# Designing a minibinder against a NIPSNAP family protein from *Rhizobium*

The target is a NIPSNAP family protein from *Rhizobium*, and the sequence shown may be one domain of it.

Target sequence: MITCHLRYIIDAYKIAEFEDYARRWIPIVNRMGGTHHGYFLPSEGASNVAVALFSFPSFTAYEAYRNRMAADAECQATLELEAKNRSIISYERSFMRPVLG

Starting binder, the first parent sequence: SEYARMSTDELERRQQELVREYRELARRGGKEADLQAILKQLRGIALVAEERHDATQDPAEQNRAHDMVPLYLQVYFAGQPTQ

Structure prediction before any mutation:
């Protein structure tokens, strides 16, 4: 099992747009063979940092997800909406070994 | 694949060599076909590493094999859309 960790620097004036993006993406990952652990938005601390975590059974399952999302209409619509909103300033993607309860 | 006959130490050395070669070629604007050939080799190593991770019960071997898979994913998906 492999976990994708995403750390976002977001536009603090566009938190609502980022939350909408996150709410759209959670079910997409879940229907494409992953398990989404959620997005974590700013509360106390840095006003512009968000985190997301989701897991796949294998790296080949993650590859299949990435290839499938490229052709998926809902994924494309979500990416197009974010391209208009520009709520994400930058991000870092890393992969981790999960220990889950 | 040829990687299935290699020890984990040999796979790590080969992976490190291929990542260095990929990054150097990418930095100097190398041909896409050459970059893809290196990625295919890195993917072949990642497949063997994941199989060994799943087959062993030794935590040290699990961690070692697991670390080789994220490096391939980081190289292949660098600069692609986030989720």
């Amino acid at each position: 099992m492999i976990t994708c960790h995403l750390r976002y620097i977001i536009d603090a004036y566009k938190i609502a747009e980022f939350e909408d993006y996150a709410r759209r993406w959670i079910p997409i990952v879940n229907r494409m063979g992953g398990t989404h652990h959620g997005y974590f938005l700013p509360s106390e601390g840095a006003s512009n940092v968000a985190v997301a975590l989701f897991s796949f059974p294998s790296f080949t399952a993650y590859e299949a997800y990435r290839n499938r999302m490229a052709a998926d209409a809902e994924c494309q619509a979500t990416l197009e909406l974010e391209a208009k909103n520009r709520s994400i300033i930058s991000y870092e993607r890393s992969f981790m070994r999960p220990v889950l309860g | 694949s040829e990687y299935a006959r290699m020890s984990t130490d040999e796979l790590e050395r080969r992976q490190q060599e291929l990542v260095r070669e990929y990054r150097e070629l990418a930095r100097r604007g190398g041909k896409e076909a050459d970059l893809q050939a290196i990625l295919k080799q890195l993917r072949g190593i990642a497949l063997v590493a994941e199989e060994r991770h799943d087959a062993t019960q030794d935590p040290a071997e699990q961690n070692r094999a697991h670390d080789m898979v994220p490096l391939y994913l980081q190289v292949y998906f660098a600069g692609q859309p986030t989720q």

Structures and outcomes here are all computed, not measured: whether a swap helps, harms or leaves binding alone is a computer's judgement.

## The N-terminal loop and the start of helix 3

According to the prediction, the variant with proline in place of the binder's Arg5 binds the target no differently from the parent sequence, which stays in place. Arg5 lies in a loop and has no steady contact with the target, and neither does the proline. With nothing to lose or gain there, a neutral result is unsurprising.

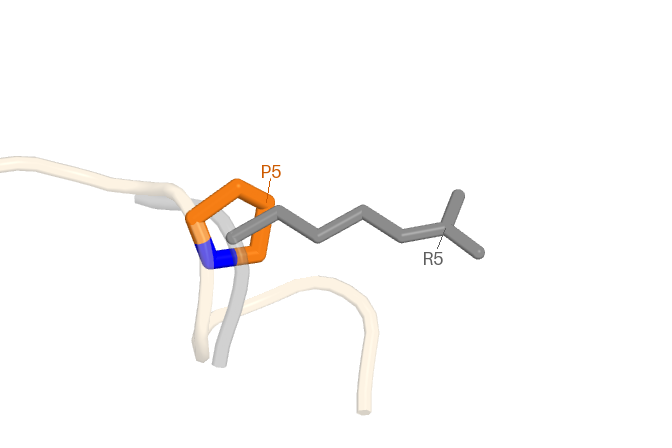
Proline (orange) in place of the binder's Arg5 (gray), with no target residue close enough to be drawn in blue. These views use one predicted model apiece and draw its polar contacts as dashes; the text goes by what most predictions agree on, which may be fewer bonds.

Phenylalanine in place of His66, on helix 3, appears beneficial to binding in the model, and becomes part of the parent sequence. His66 hydrogen-bonds to the backbone of the target's Met1 and touches its Arg97. Phe66 gives up that hydrogen bond but keeps Arg97 and adds the target's Ile2 and Met96. A nonpolar ring probably suits these two nonpolar side chains better than histidine does. The gain comes even though hydrogen bonds from binder residues 63, 80 and 81 to the target's arginines are lost.

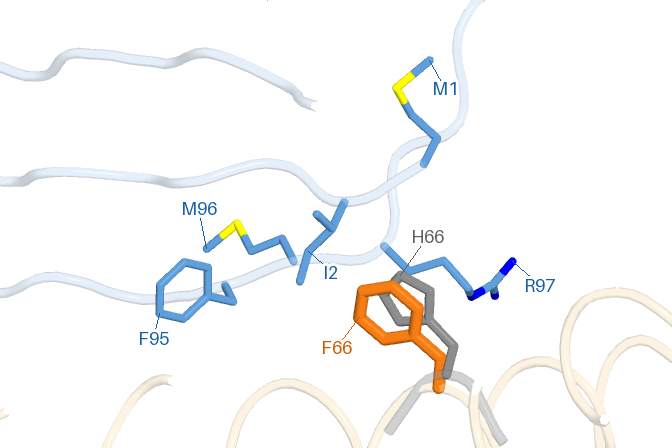
Phenylalanine in place of the binder's His66, with the target's Met1, Ile2, Phe95, Met96 and Arg97.

Effect on affinity, phenylalanine in place of Leu73: none expected, so leucine stays. Leu73, also on helix 3, rests against the target's Phe59, Tyr62 and Phe95. Phe73 keeps all three and adds Glu63, but binder residues Tyr72 and Phe77 lose their own contacts with Glu63. The larger ring may simply trade one set of contacts for another.

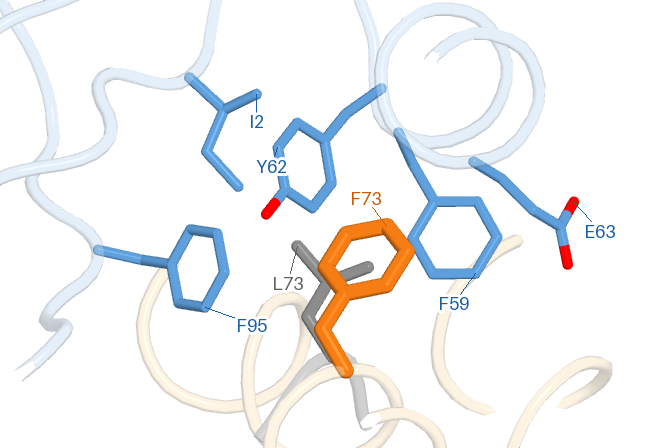
Phenylalanine in place of the binder's Leu73, with the target's Ile2, Phe59, Tyr62, Glu63 and Phe95.

## Helices 2 and 3 around the target's Glu63

For the variant with tyrosine in place of both Arg43 and Phe77, binding to the target probably deteriorates, and by a wide margin. The parent sequence is kept. Arg43, on helix 2, forms a salt bridge with the target's Glu63 and covers Phe59; Phe77, on helix 3, touches Tyr62, Glu63 and Arg66. The variant is not placed reliably on the target, so its new contacts cannot be read. Tyrosine cannot replace arginine's positive charge, which may matter, but the pair does not show which swap is to blame.

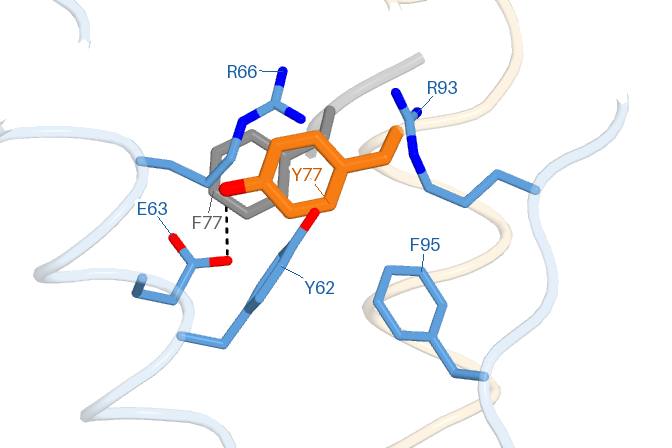
Tyrosine in place of the binder's Phe77, with the target's Tyr62, Glu63, Arg66, Arg93 and Phe95.

Our model suggests that phenylalanine in place of Arg43, together with alanine in place of Phe66, strongly hinders recognition of the target. Neither swap is carried forward. One removes the charge facing the target's Glu63; the other removes the ring resting on Ile2, Met96 and Arg97. Again the predicted placement is too uncertain to read contacts, and the two losses cannot be separated.

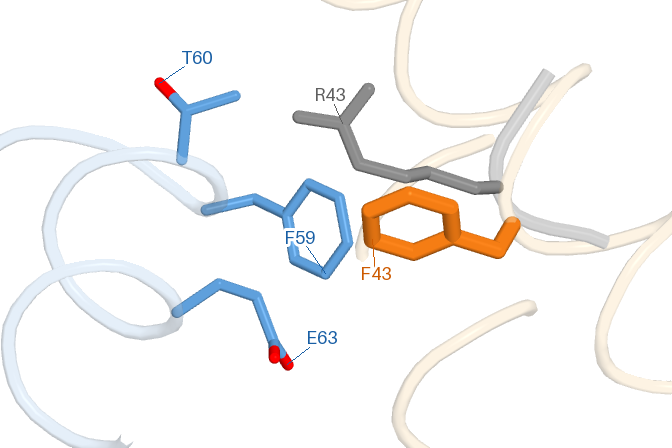
Phenylalanine in place of the binder's Arg43, with the target's Phe59, Thr60 and Glu63.

According to the prediction, the variant with phenylalanine in place of Tyr76 binds the target about as well as the parent sequence, which does not change. Tyr76, on helix 3, only grazes the target's Asn67, and Phe76 has no steady contact at all. Several hydrogen bonds to the target's Arg93 and Arg97 return elsewhere, while Leu73 loses Tyr62. These shifts bring no predicted benefit.

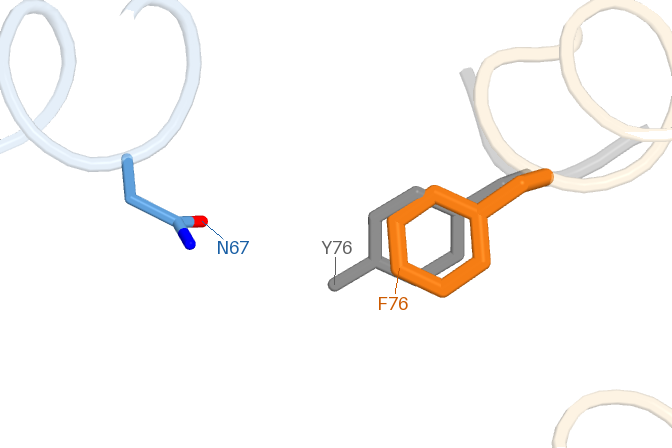
Phenylalanine in place of the binder's Tyr76, with the target's Asn67.

Glutamine in place of Glu50 appears inconsequential for binding in the model, and glutamate remains. Glu50, on helix 2, touches the target's Ser58 and Phe59 and hydrogen-bonds to the backbone of Phe59. Gln50 keeps only the contact with Phe59, and Arg43 loses its own contact with that ring. The unchanged outcome suggests that glutamate's negative charge is not essential here.

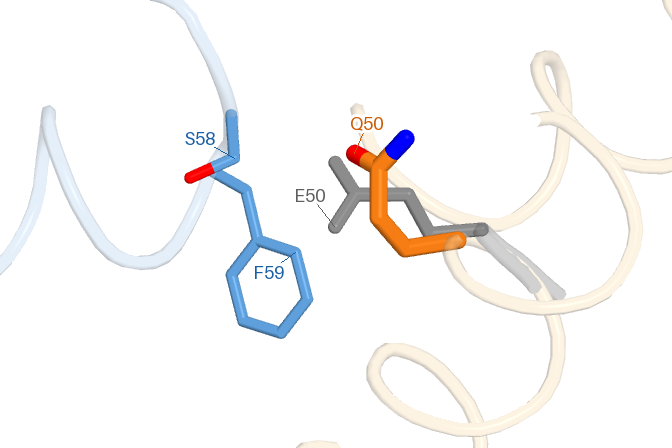
Glutamine in place of the binder's Glu50, with the target's Ser58 and Phe59.

Effect on affinity, asparagine in place of Arg43: predicted detrimental, and severely so. The parent sequence keeps its arginine. This swap stands alone, so the result belongs to position 43. Asparagine is shorter and uncharged, so it cannot form the salt bridge with the target's Glu63, which is the likeliest reason for the loss. The model finds no dependable placement for this variant either.

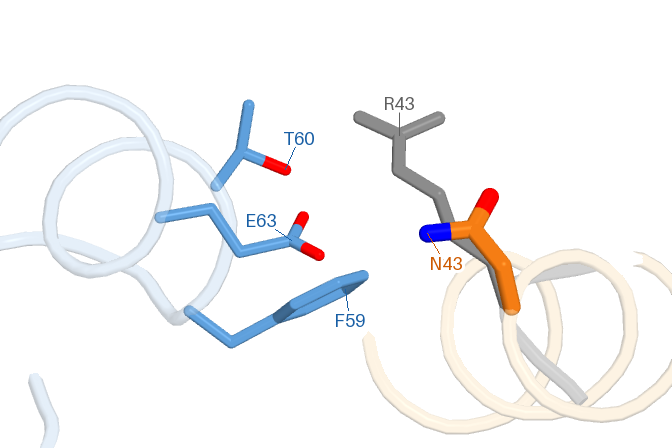
Asparagine in place of the binder's Arg43, with the target's Phe59, Thr60 and Glu63.

## Helix 2, helix 3 and the C-terminal tail

For the variant with phenylalanine in place of His53, tyrosine in place of Phe77 and serine in place of Thr82, binding to the target probably improves. All three swaps enter the parent sequence. Phe53, on helix 2, still touches the target's Arg97. Tyr77 keeps Tyr62, Arg66 and its backbone hydrogen bond to Arg93, but loses Glu63. Ser82, in the tail, keeps Tyr91 and loses Tyr8. Asn63 regains a hydrogen bond to Arg97. The contacts do not clearly explain the gain, nor show which swap earns it, but tyrosine at 77 is evidently tolerated in this company.

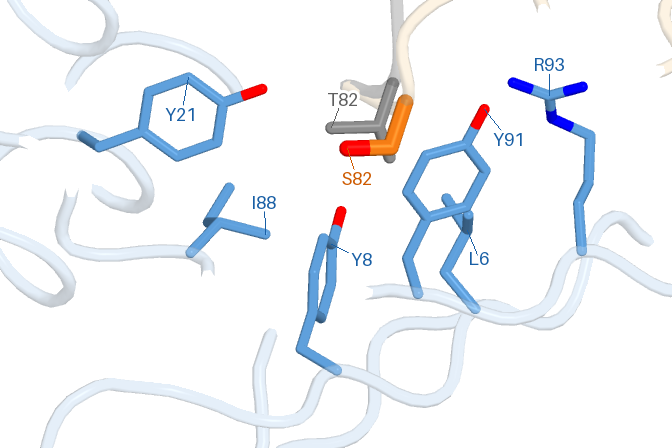
Serine in place of the binder's Thr82, with the target's Leu6, Tyr8, Tyr21, Ile88, Tyr91 and Arg93.

Our model suggests that leucine in place of Met68, together with histidine in place of Gln83, enhances recognition of the target. Both are carried forward. Position 68, on helix 3, has no steady contact before or after. At the end of the tail, Gln83 touches the target's Trp25, Tyr65 and Met69, and its backbone hydrogen-bonds to Tyr8, Tyr21 and Tyr39. His83 keeps Trp25 and Met69 but not those backbone bonds, while Ser82 gains a hydrogen bond to Tyr8. On balance, the contacts leave the improvement unexplained.

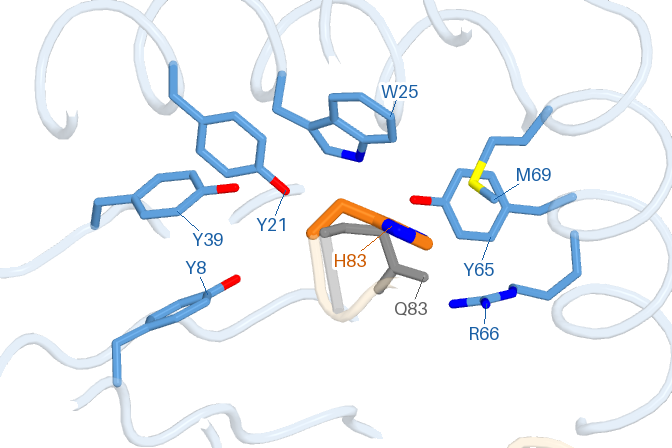
Histidine in place of the binder's Gln83, with the target's Tyr8, Tyr21, Trp25, Tyr39, Tyr65, Arg66 and Met69.

According to the prediction, the variant with valine in place of Arg43 and tyrosine in place of Glu50 binds the target far worse than the parent sequence, which is retained. Valine cannot pair with the target's Glu63, in keeping with the asparagine result. What Tyr50 adds to the damage is unknown, since it is not tested alone and the variant has no trustworthy placement.

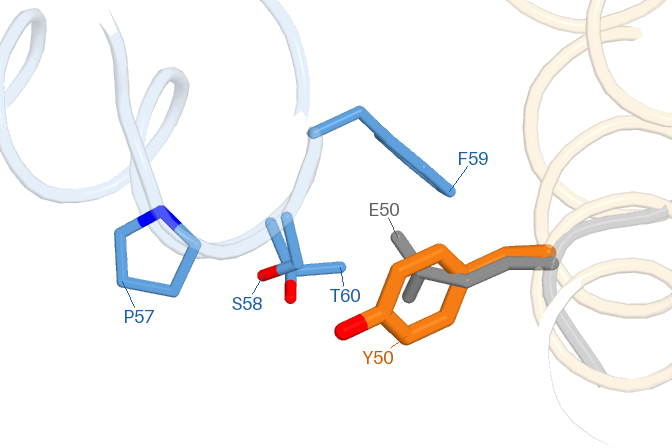
Tyrosine in place of the binder's Glu50, laid onto the earlier design's pose, with the target's Pro57, Ser58, Phe59 and Thr60.

Glycine in place of His83 appears inconsequential for binding in the model, so histidine stays. The glycine has no side chain to set against the target's Trp25 and Met69, but its backbone hydrogen-bonds to Tyr8 and Tyr39. Those bonds may offset the lost side-chain contacts.

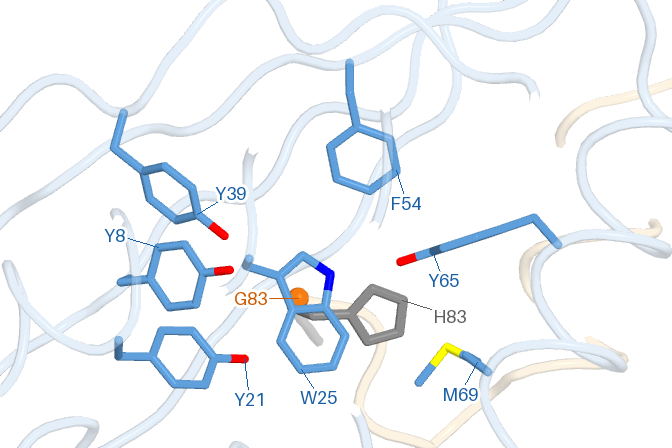
Glycine in place of the binder's His83, with the target's Tyr8, Tyr21, Trp25, Tyr39, Phe54, Tyr65 and Met69.

## Helices 2 and 3 against the target's Phe59, Glu63 and Phe95

Effect on affinity, isoleucine in place of Leu47: none expected, and the parent sequence keeps leucine. Both side chains, on helix 2, rest on the target's Phe59. They are equally nonpolar and similar in size, which fits the neutral outcome.

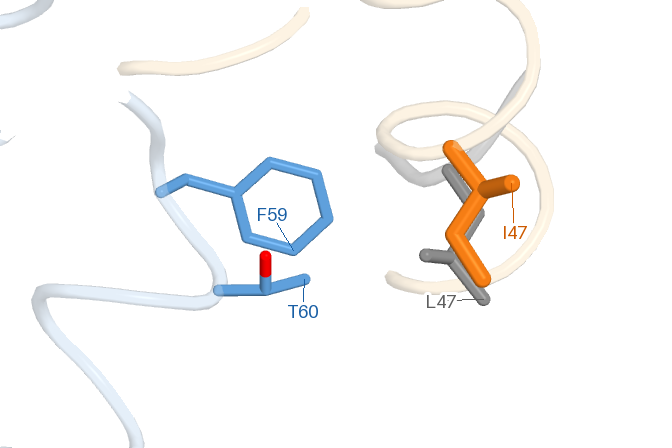
Isoleucine in place of the binder's Leu47, with the target's Phe59 and Thr60.

For the variant with glutamate in place of Gln74 and lysine in place of Tyr76, binding to the target probably improves, and both swaps join the parent sequence. Glu74 keeps Gln74's contact with the target's Phe95. Lys76 forms a salt bridge with Glu63, where Tyr76 has no steady contact. That new pairing of opposite charges is a plausible source of the gain, though the swaps are not tested separately.

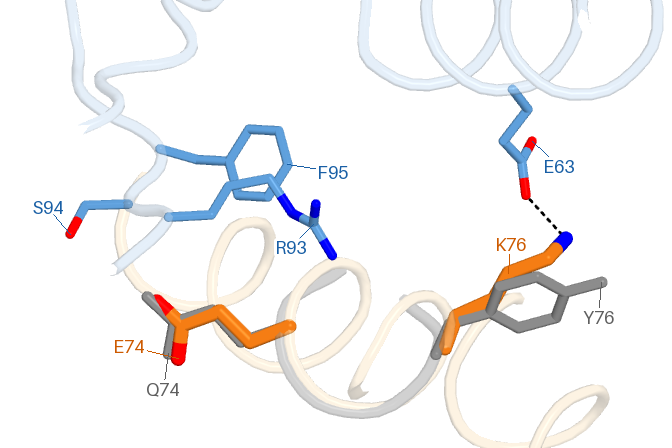
Glutamate in place of the binder's Gln74 and lysine in place of Tyr76, with the target's Glu63, Arg93, Ser94 and Phe95.

Our model suggests that phenylalanine in place of Tyr77, together with tryptophan in place of Gly79, hinders recognition of the target. The parent sequence keeps both original residues. Phe77 even gains the target's Glu63, but Trp79, in the loop after helix 3, finds no steady contact. Nearby, His83 loses hydrogen bonds to Tyr8, Tyr39 and Tyr65. Tryptophan's bulk may disturb the tail, though the pair leaves this unproven.

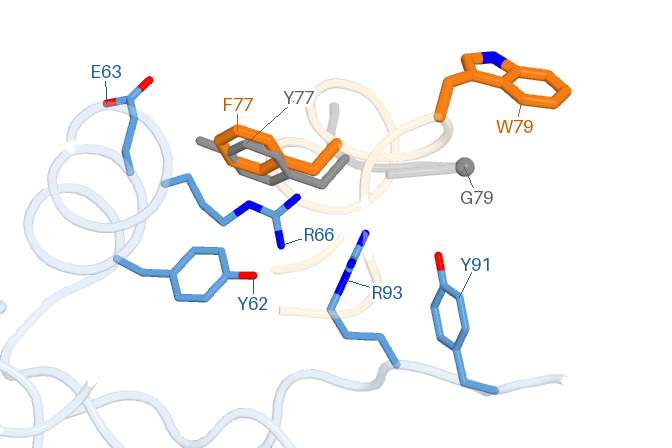
Phenylalanine in place of the binder's Tyr77 and tryptophan in place of Gly79, with the target's Tyr62, Glu63, Arg66, Tyr91 and Arg93.

According to the prediction, the variant with lysine in place of Arg43 and alanine in place of Val69 binds the target far worse than the parent sequence, so neither swap is kept. Lys43 preserves the salt bridge with the target's Glu63 and touches Phe59. Ala69, on helix 3, all but loses Val69's contact with Phe59. That lost nonpolar contact may contribute, but lysine cannot be cleared of blame.

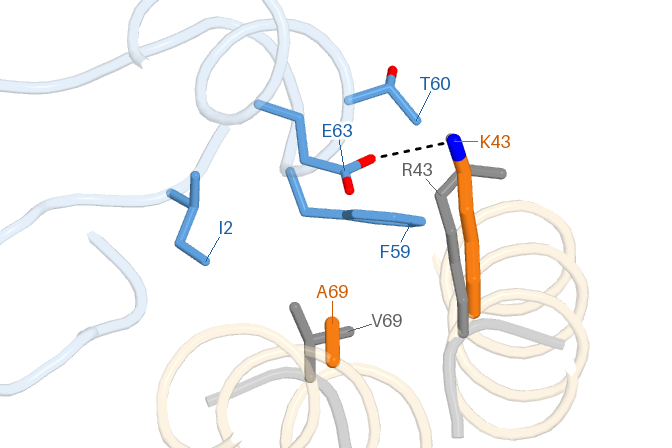
Lysine in place of the binder's Arg43 and alanine in place of Val69, with the target's Ile2, Phe59, Thr60 and Glu63.

## Helix 3 between the target's Ile2, Phe95 and Arg97

Arginine in place of Ala46, together with tyrosine in place of Phe66, appears strongly detrimental to binding in the model. The parent sequence stands. Ala46, on helix 2, sits against the target's Phe59, where a long, charged side chain is probably a poor fit. Tyr66 puts a polar hydroxyl into a mostly nonpolar setting, but its share of the loss is unknown, and no reliable placement emerges.

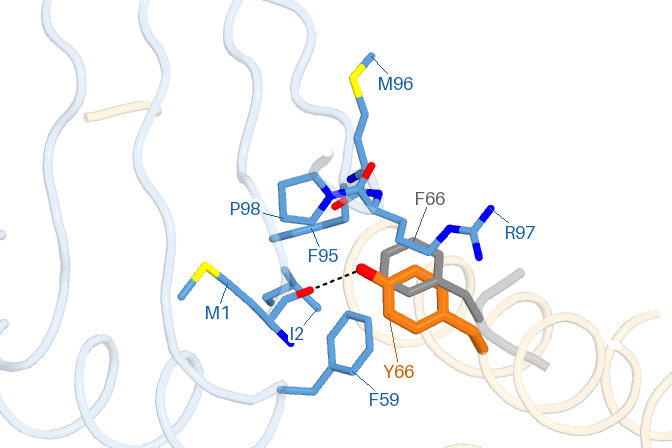
Tyrosine in place of the binder's Phe66, with the target's Met1, Ile2, Phe59, Phe95, Met96, Arg97 and Pro98.

Effect on affinity, tryptophan in place of Phe66 with tyrosine in place of Leu73: predicted detrimental, by a large margin. Both swaps are dropped. Trp66 keeps the target's Ile2, Met96 and Arg97 and adds Phe59; Tyr73 keeps Phe59 and Phe95. Yet Ala46, Leu47 and Tyr72 all lose Phe59. The added bulk may push them away from it, though which swap does so is unclear.

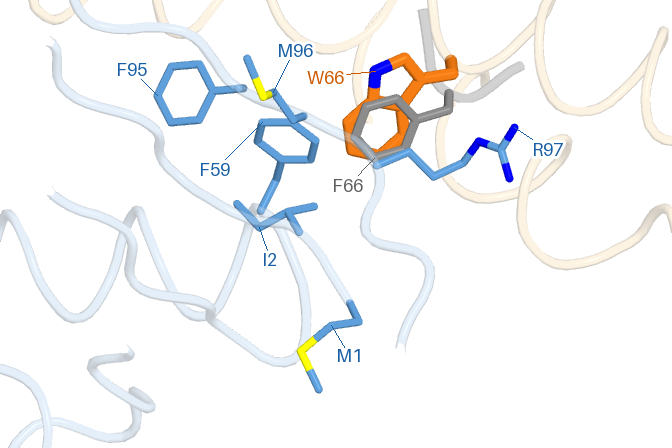
Tryptophan in place of the binder's Phe66, with the target's Met1, Ile2, Phe59, Phe95, Met96 and Arg97.

For the variant with alanine in place of Pro70, binding to the target probably improves, and alanine enters the parent sequence. Pro70, on helix 3, rests on the target's Phe95, which Ala70 hardly reaches. Glu74 loses Phe95 as well, but Phe66 gains it. The smaller side chain may make room for that aromatic contact.

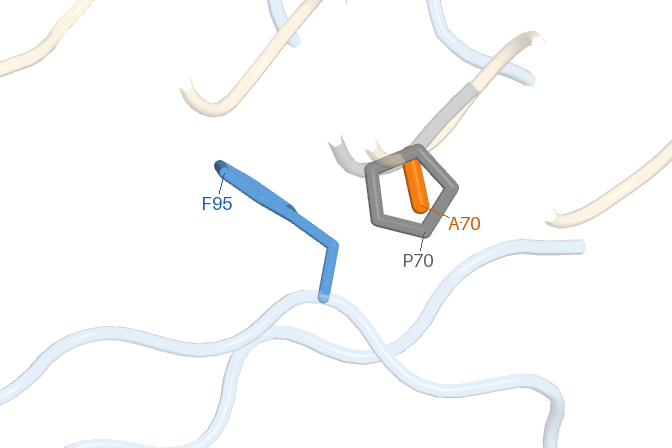
Alanine in place of the binder's Pro70, with the target's Phe95.

## The finished design

This last parent sequence is the best of the series, and its binding is predicted to be far better than the starting design's.

Final binder: SEYARMSTDELERRQQELVREYRELARRGGKEADLQAILKQLRGIALVAEERFDATQDPAEQNRAFDLVALYLEVKYAGQPSH

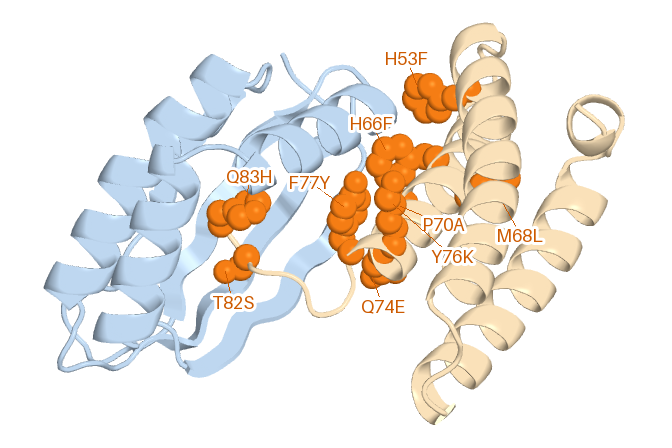
The whole final complex, with the target in pale blue, the binder in pale orange and the side chains that differ from the start as orange spheres.

## What this target wants from a binder

The predictions favor a positive charge facing the target's Glu63. Arginine at 43 is the safest choice: asparagine alone is predicted to be very costly, and tyrosine, phenylalanine, valine and lysine all appear in failing pairs. Lysine at 76 may add a second such contact.

Around the target's Phe59, they favor compact nonpolar side chains: alanine at 46, leucine or isoleucine at 47, valine at 69 and leucine at 73, where phenylalanine is also tolerated. Position 50 accepts glutamate or glutamine. Arginine at 46 and alanine at 69 are best avoided, though each is tested only alongside another swap.

Near the target's Ile2, Phe95, Met96 and Arg97, phenylalanine at 66 is favored over histidine. Alanine, tyrosine and tryptophan there appear only in failing pairs, so doubt remains about each. Alanine at 70 is favored over proline.

In the tail, the predictions favor keeping the backbone hydrogen bonds to the target's Tyr91 and Arg93, and being wary of tryptophan at 79. Position 83 is more forgiving, since histidine and glycine score alike.